How does a small protein hold on to a site where greasy side chains lie among acidic groups and exposed backbone? It has to cover the nonpolar surface without leaving the neighboring polar groups short of partners. The target here is a metalloprotease from Mycolicibacterium, and the binder is a helical minibinder of 81 residues.

Target sequence: MRGFAGQYCSKTETLYVPLSTLSPRKDSAEVIFNLAVLAHEYGHHVQHLIGTLGEMYKQARAVGEQSEPGLELSRRMELQAQCFSGMFVGSIVDTGGRFTTADYQVIANGNWDAVSPRDHGSPEHYGSWWDHGYRLNKIGECNTWLSPAGDVS

Starting binder sequence: MTPEQRERLVERAARVFREHGLPPFAALQNAHFVATGESEEALDTVLEYLRRDLRSDPAYAGVDVERLARRIREVWREEVG

All structures and binding outcomes here are computed, not measured. Each step mutates the parent, meaning the best design so far, and its mutations carry forward only if the variant becomes the new parent.

## Step 1

Is the combination of N30L, Y49H and D57Y an upgrade?

Prediction: No, a large downgrade. In the parent, the binder's Asn30 (helix 2) and Tyr49 (helix 3) hydrogen-bond to target Asn143 and Glu141 respectively, while its loop residue Asp57 rests on target Pro148. The variant cannot be placed reliably on the target. Losing those hydrogen bonds may matter, but no single mutation can be blamed.

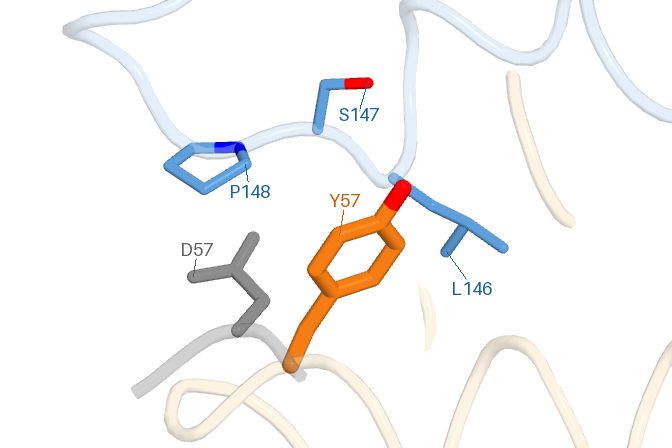
D57Y beside target Leu146, Ser147 and Pro148, with the old side chain gray, the new one orange and target residues blue. Throughout, dashed lines are the polar contacts of just the one model drawn; the text follows the consensus of the predictions, so the two can differ.

## Step 2

Is the Y49N variant worse at binding the target than the parent?

Prediction: Yes, it is expected to be far worse. Binder Tyr49 lies against target Gly140 and Glu141 and hydrogen-bonds to the glutamate. With asparagine there, no dependable complex emerges. Asparagine can also form hydrogen bonds, but probably lacks the ring's reach and packing surface.

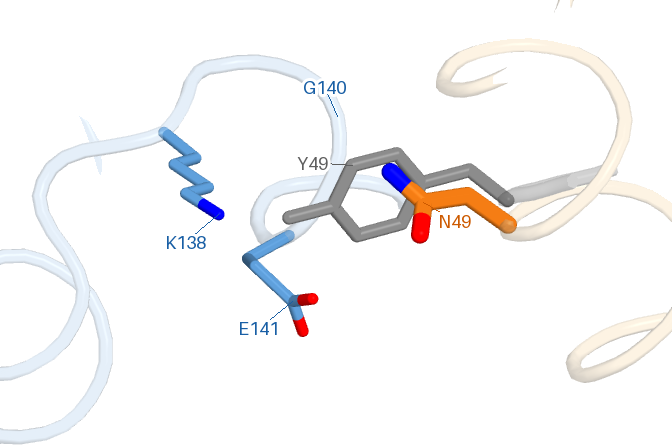
Y49N near target Lys138, Gly140 and Glu141.

## Step 3

Would L22W, Q29L and F33T together hurt the binder's grip?

Prediction: Yes, modelled binding weakens greatly. The binder's loop residue Leu22 touches target Leu146. On binder helix 2, Gln29 meets target Thr52 and Trp145, and Phe33 meets target Gly140. Size or polarity changes at all three positions, and the variant's placement is too uncertain to show which matters.

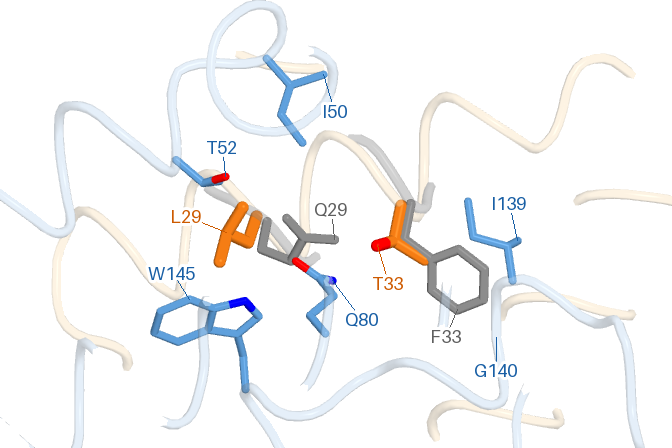
Q29L and F33T, laid onto the parent's pose, near target Thr52, Gly140 and Trp145.

## Step 4

Do F33S, L54M and Y60I weaken the interaction?

Prediction: Yes, the computed interaction is much weaker. Binder Leu54 (helix 3) and Tyr60 (loop) both sit against target Leu146. Reshaping them while removing the binder's Phe33 ring could spoil the nonpolar fit, though there is no trustworthy structure to confirm it.

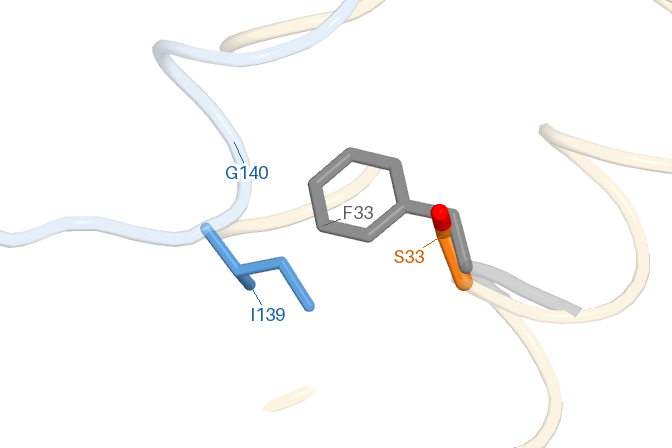
F33S, laid onto the parent's pose, beside target Ile139 and Gly140.

## Step 5

Is D57N an upgrade?

Prediction: Yes, a large upgrade, and this variant becomes the parent. Binder Asn57 keeps the loop's contact with target Pro148 and adds hydrogen bonds to the backbone of target Leu146 and Ser147. Asparagine is about the size of aspartate, but its neutral amide can donate hydrogen bonds, which likely suits exposed backbone better than a carboxylate does. Elsewhere, binder Gln29 loses contact with target Thr52.

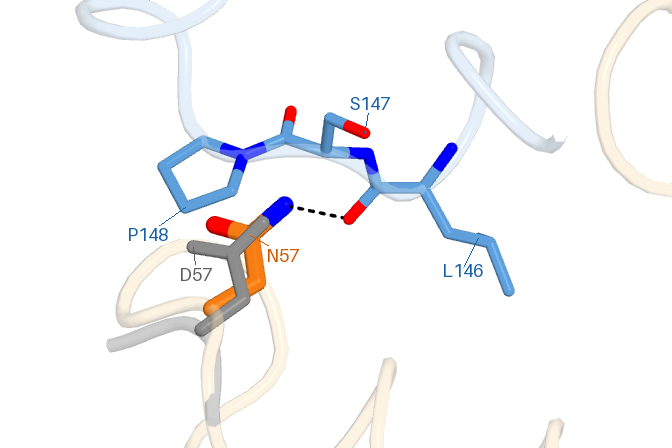
D57N beside target Leu146, Ser147 and Pro148.

## Step 6

Is the variant with H32W, R52L and D53V worse at binding than the parent?

Prediction: Yes, it is predicted to be much worse. On binder helix 2, Trp32 retains histidine's packing and backbone hydrogen bond with target Ile50. On binder helix 3, Val53 still touches target Leu146 and adds Ser147, but Leu52 gives up arginine's salt bridge to target Glu141 and finds no lasting partner. The lost charge pair is a plausible cause, though it is not tested alone.

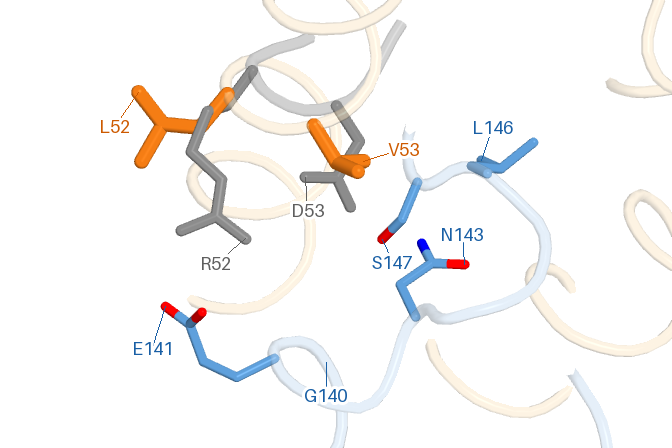
D53V and R52L near target Glu141, Leu146 and Ser147.

## Step 7

Would L22F, R52E and Y60G hurt the binder's grip?

Prediction: Yes, binding is expected to weaken sharply. R52E puts a negative charge where the binder paired with target Glu141, while L22F and Y60G enlarge one neighbor of target Leu146 and remove another. Repulsion and poorer packing are reasonable guesses, but the variant has no convincing bound arrangement.

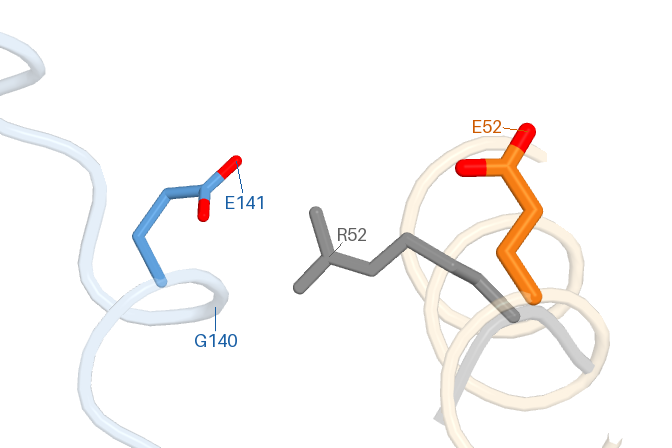
R52E, laid onto the parent's pose, near target Gly140 and Glu141.

## Step 8

Do L28Y, S56R and N57W weaken the interaction?

Prediction: No, the modelled interaction tightens, and all three enter the parent. On binder helix 2, Tyr28 touches target Glu55, where leucine touched Gly51 and Thr52. Binder Trp57 trades asparagine's backbone hydrogen bonds for packing across target Leu146, Ser147 and Pro148. Binder Ser56 only grazed that proline, and Arg56 holds no steady contact.

Binder Gln29 also gains packing and a backbone hydrogen bond with target Thr52, while helix 2 loses some other contacts. Broader aromatic coverage may help, but the credit belongs to the set.

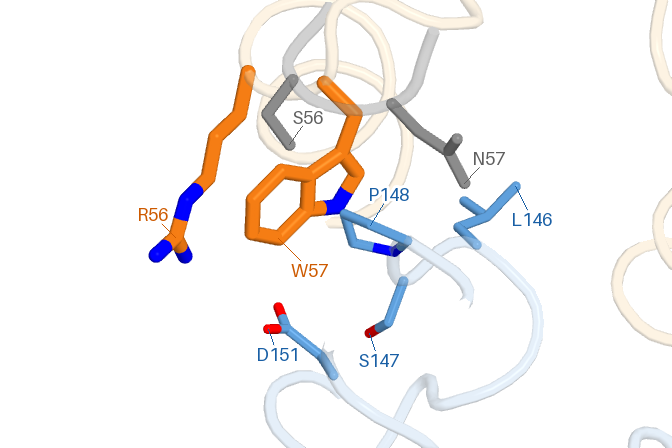
N57W and S56R near target Leu146, Ser147 and Pro148.

## Step 9

Is the combination of P24S, N30K and W57F an upgrade?

Prediction: No, a steep downgrade. Binder Pro24, on helix 2, only brushes target Gln59. N30K replaces the compact amide bonded to target Asn143 with a long, charged chain, and W57F shrinks the ring lying over target Leu146 to Pro148. The variant's binding mode is unresolved, so the cause remains open.

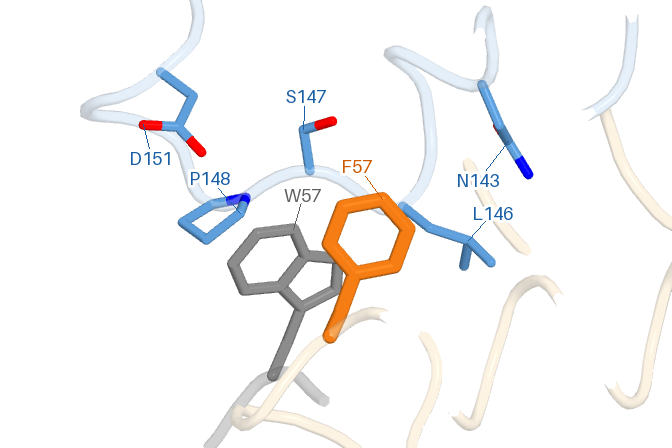
W57F beside target Leu146, Ser147 and Pro148.

## Step 10

Is the Y60F variant worse at binding than the parent?

Prediction: No, computed binding is about equivalent, and the parent keeps Tyr60. Either ring rests against target Leu146, which suggests that the hydroxyl contributes little at this loop position.

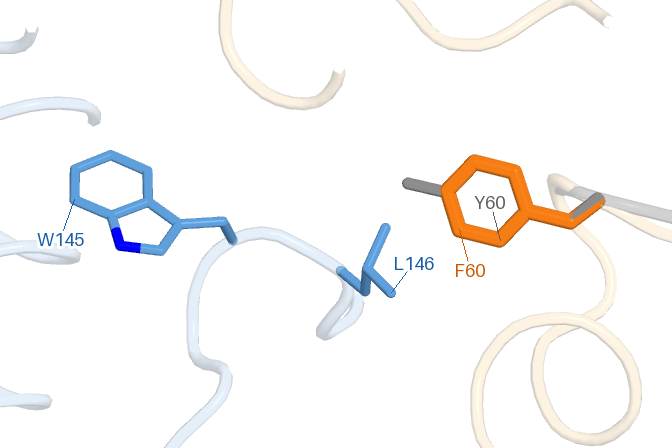
Y60F beside target Trp145 and Leu146.

## Step 11

Would Q29E, H32Q and F33W hurt the binder's grip?

Prediction: Yes, predicted binding falls substantially. Binder Glu29 still hydrogen-bonds to target Thr52, though no longer to its backbone, and loses contact with target Glu55. Binder Gln32 drops histidine's hydrogen bond to the backbone of target Ile50. Binder Trp33 gains packing on target Ile50, Phe84 and Ile139, but the lost backbone bonds and an acid placed near Glu55 may outweigh it.

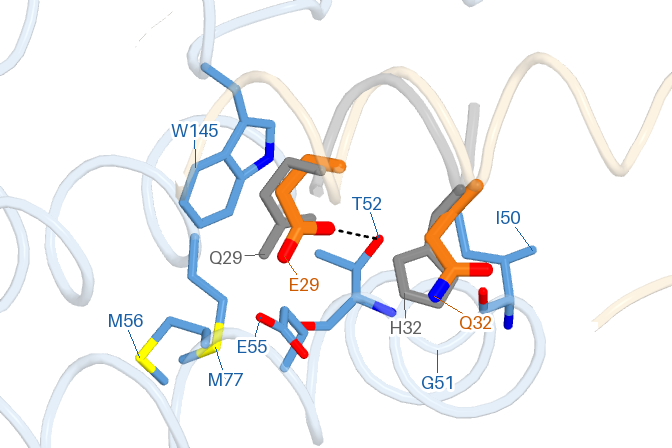
Q29E and H32Q near target Ile50, Thr52, Glu55 and Trp145.

## Step 12

Does F25V weaken the interaction?

Prediction: Yes, the modelled interaction weakens. On binder helix 2, Phe25 reaches target Leu73, Arg76 and Trp145. Valine keeps the tryptophan contact and otherwise meets target Thr52, Glu55 and Met56. Binder Pro24 and Ala26 gain contacts, but Gln29 loses its bond to the backbone of target Thr52, and Asn30 comes off target Leu146. The smaller side chain seems to reseat the helix, at a net cost in this parent.

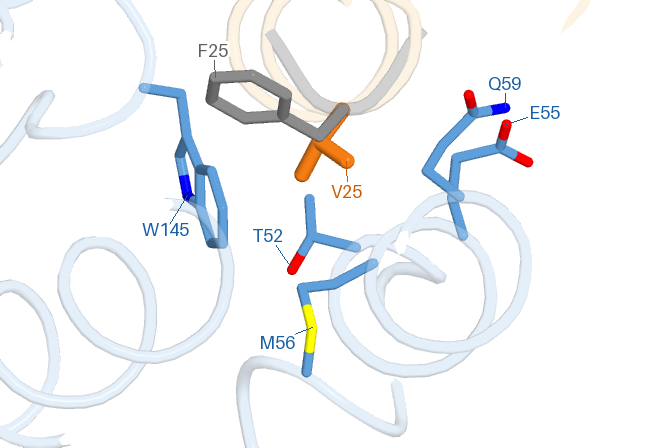
F25V, with the old binder laid onto the new pose, near target Thr52, Glu55, Met56 and Trp145.

## Step 13

Is the combination of A26I, Q29V and W57L an upgrade?

Prediction: No, a major downgrade. Binder Ala26, on helix 2, lightly touches target Trp145 and Leu146, so isoleucine might crowd them. Binder Val29 cannot make glutamine's side-chain hydrogen bond, and Leu57 offers less surface than tryptophan. These remain inferences, since the variant has no well-defined position on the target.

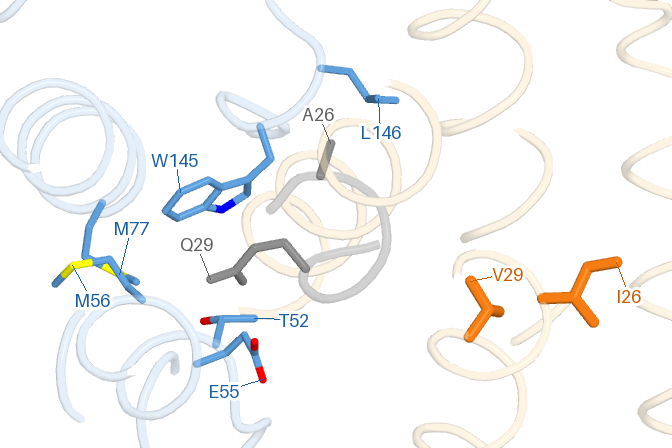
Q29V and A26I, laid onto the parent's pose, near target Thr52, Trp145 and Leu146.

## Step 14

Is the variant with Q29F, R52Y and L54I worse at binding than the parent?

Prediction: Yes, its computed binding is far worse. Binder Phe29 extends its reach to target Met56, Gln59 and Leu73, but forfeits the hydrogen bond to Thr52. Binder Tyr52 replaces the salt bridge to target Glu141 with a hydrogen bond and packing, and Ile54 scarcely reaches target Leu146. Wider contact apparently cannot make up for these losses.

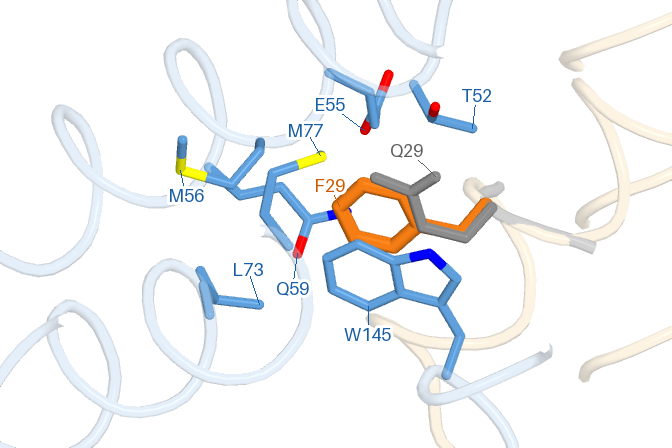
Q29F among target Thr52, Met56, Gln59, Leu73 and Trp145.

## Step 15

Would Q29M, N30F and R52M hurt the binder's grip?

Prediction: Yes, a much weaker grip is expected. Binder Met29 and Phe30 both lie against target Trp145, but the hydrogen bonds to target Thr52 and Asn143 disappear, as does the salt bridge to Glu141. Binder His32 also loses its bond to target Ile50. Nonpolar packing seems a poor substitute for this set of polar interactions.

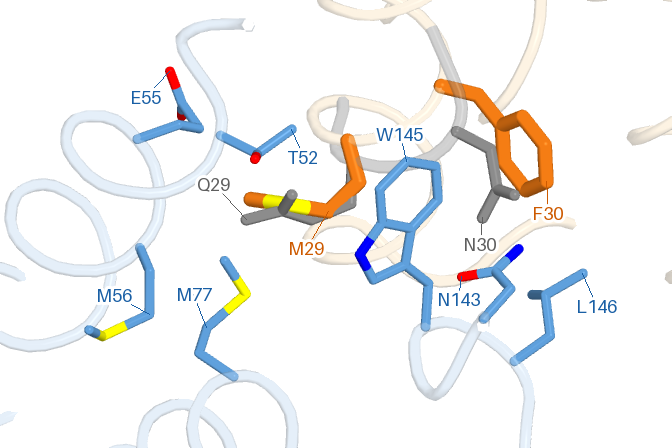
Q29M and N30F near target Thr52, Asn143, Trp145 and Leu146.

## Step 16

Does D53Y weaken the interaction?

Prediction: Yes, the predicted interaction weakens severely. Binder Tyr53 keeps aspartate's contact with target Leu146 and adds hydrogen bonds to the backbone of target Glu141 and Asn143. Binder Arg56 and Tyr60 gain polar contacts too. However, binder Tyr49 stops packing against target Glu141, and binder Trp57 leaves target Leu146. The bulky ring may displace its neighbors, though the contacts alone do not explain so large a loss.

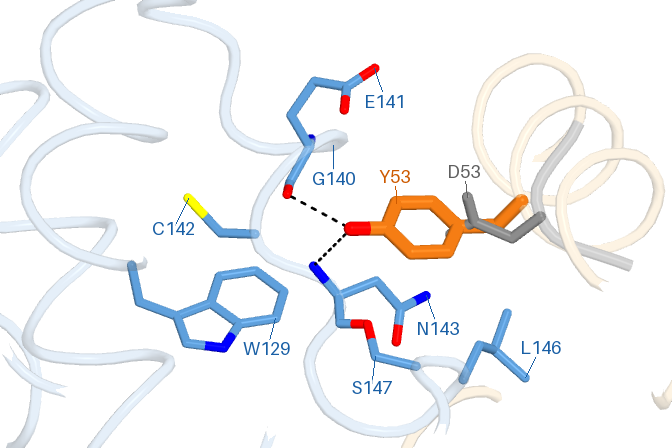
D53Y beside target Glu141, Asn143 and Leu146.

## Step 17

Is the combination of F25V, Y28L and W57N an upgrade?

Prediction: Yes, an upgrade, and the variant becomes the parent. Binder Val25 sits against target Thr52, Glu55, Met56 and Trp145, and binder Pro24 and Ala26 again gain contacts. Binder Leu28 moves from target Glu55 to Gly51 and Thr52, while binder Asn57 restores the backbone hydrogen bonds to target Leu146 and Ser147. Binder Gln29 lets go of target Thr52 and Glu55.

F25V alone is unfavorable in step 12, so its company matters. Perhaps the reseated helix fits better with Leu28, Asn57 or both.

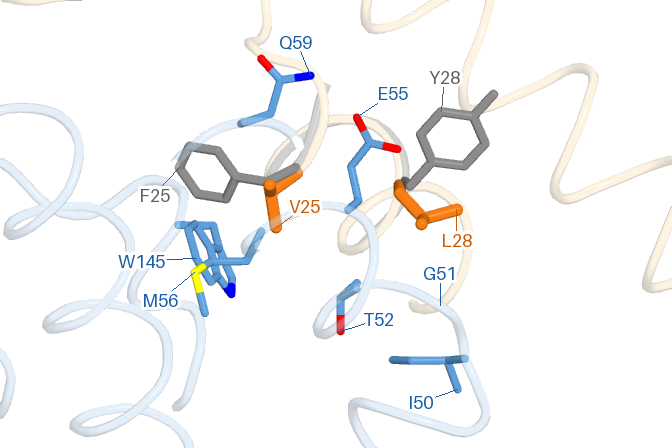
F25V and Y28L, with the old binder laid onto the new pose, near target Gly51, Thr52, Glu55 and Trp145.

## Step 18

Is the variant with A26R, F33L and L54P worse at binding than the parent?

Prediction: Yes, it is modelled as far worse. In the parent, Ala26 touches target Trp145, Phe33 covers target Ile139 and Asn143, and Leu54 meets target Leu146. Arginine may be too large, leucine may cover less, and proline tends to break helices. No reliable complex is available to separate these effects.

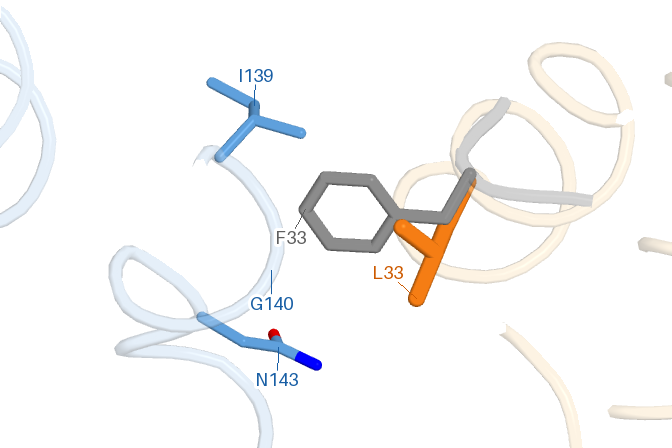
F33L, laid onto the parent's pose, near target Ile139, Gly140 and Asn143.

## What does this target want from a binder?

The best design overall comes from step 17. It differs from the start by F25V, S56R and D57N, and is predicted to bind far better, with a confidently modelled interface.

Final binder sequence: MTPEQRERLVERAARVFREHGLPPVAALQNAHFVATGESEEALDTVLEYLRRDLRRNPAYAGVDVERLARRIREVWREEVG

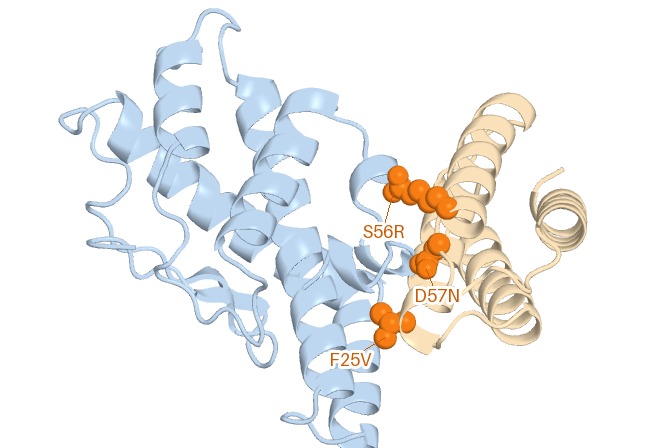
The whole final complex, with the target pale blue, the binder pale orange and side chains that differ from the start as orange spheres.

The predictions favor surrounding target Leu146 with binder Leu22, Leu54 and an aromatic ring at position 60, either tyrosine or phenylalanine. Nearby, they prefer compact aspartate to tyrosine at binder position 53, and asparagine to aspartate at 57, where the amide bonds to target backbone. Tryptophan at 57 also serves in one combination. At target Glu141 they favor the reach of binder Tyr49 and the positive charge of Arg52.

On binder helix 2, the favored pattern has hydrogen-bonding side chains at 29, 30 and 32, which in the final design meet target Gln80, Asn143 and the Ile50 backbone respectively. Binder Phe33 covers target Ile139, while small Val25 and Ala26 fit against target Trp145, with the valine favored only alongside Leu28 and Asn57.

The predictions disfavor shortening binder Tyr49 to asparagine, giving up the salt bridge, and exchanging the helix 2 amides for greasy or charged groups, although the last two lessons rest on mutations made in groups. Added bulk can bring new contacts and still lower predicted binding.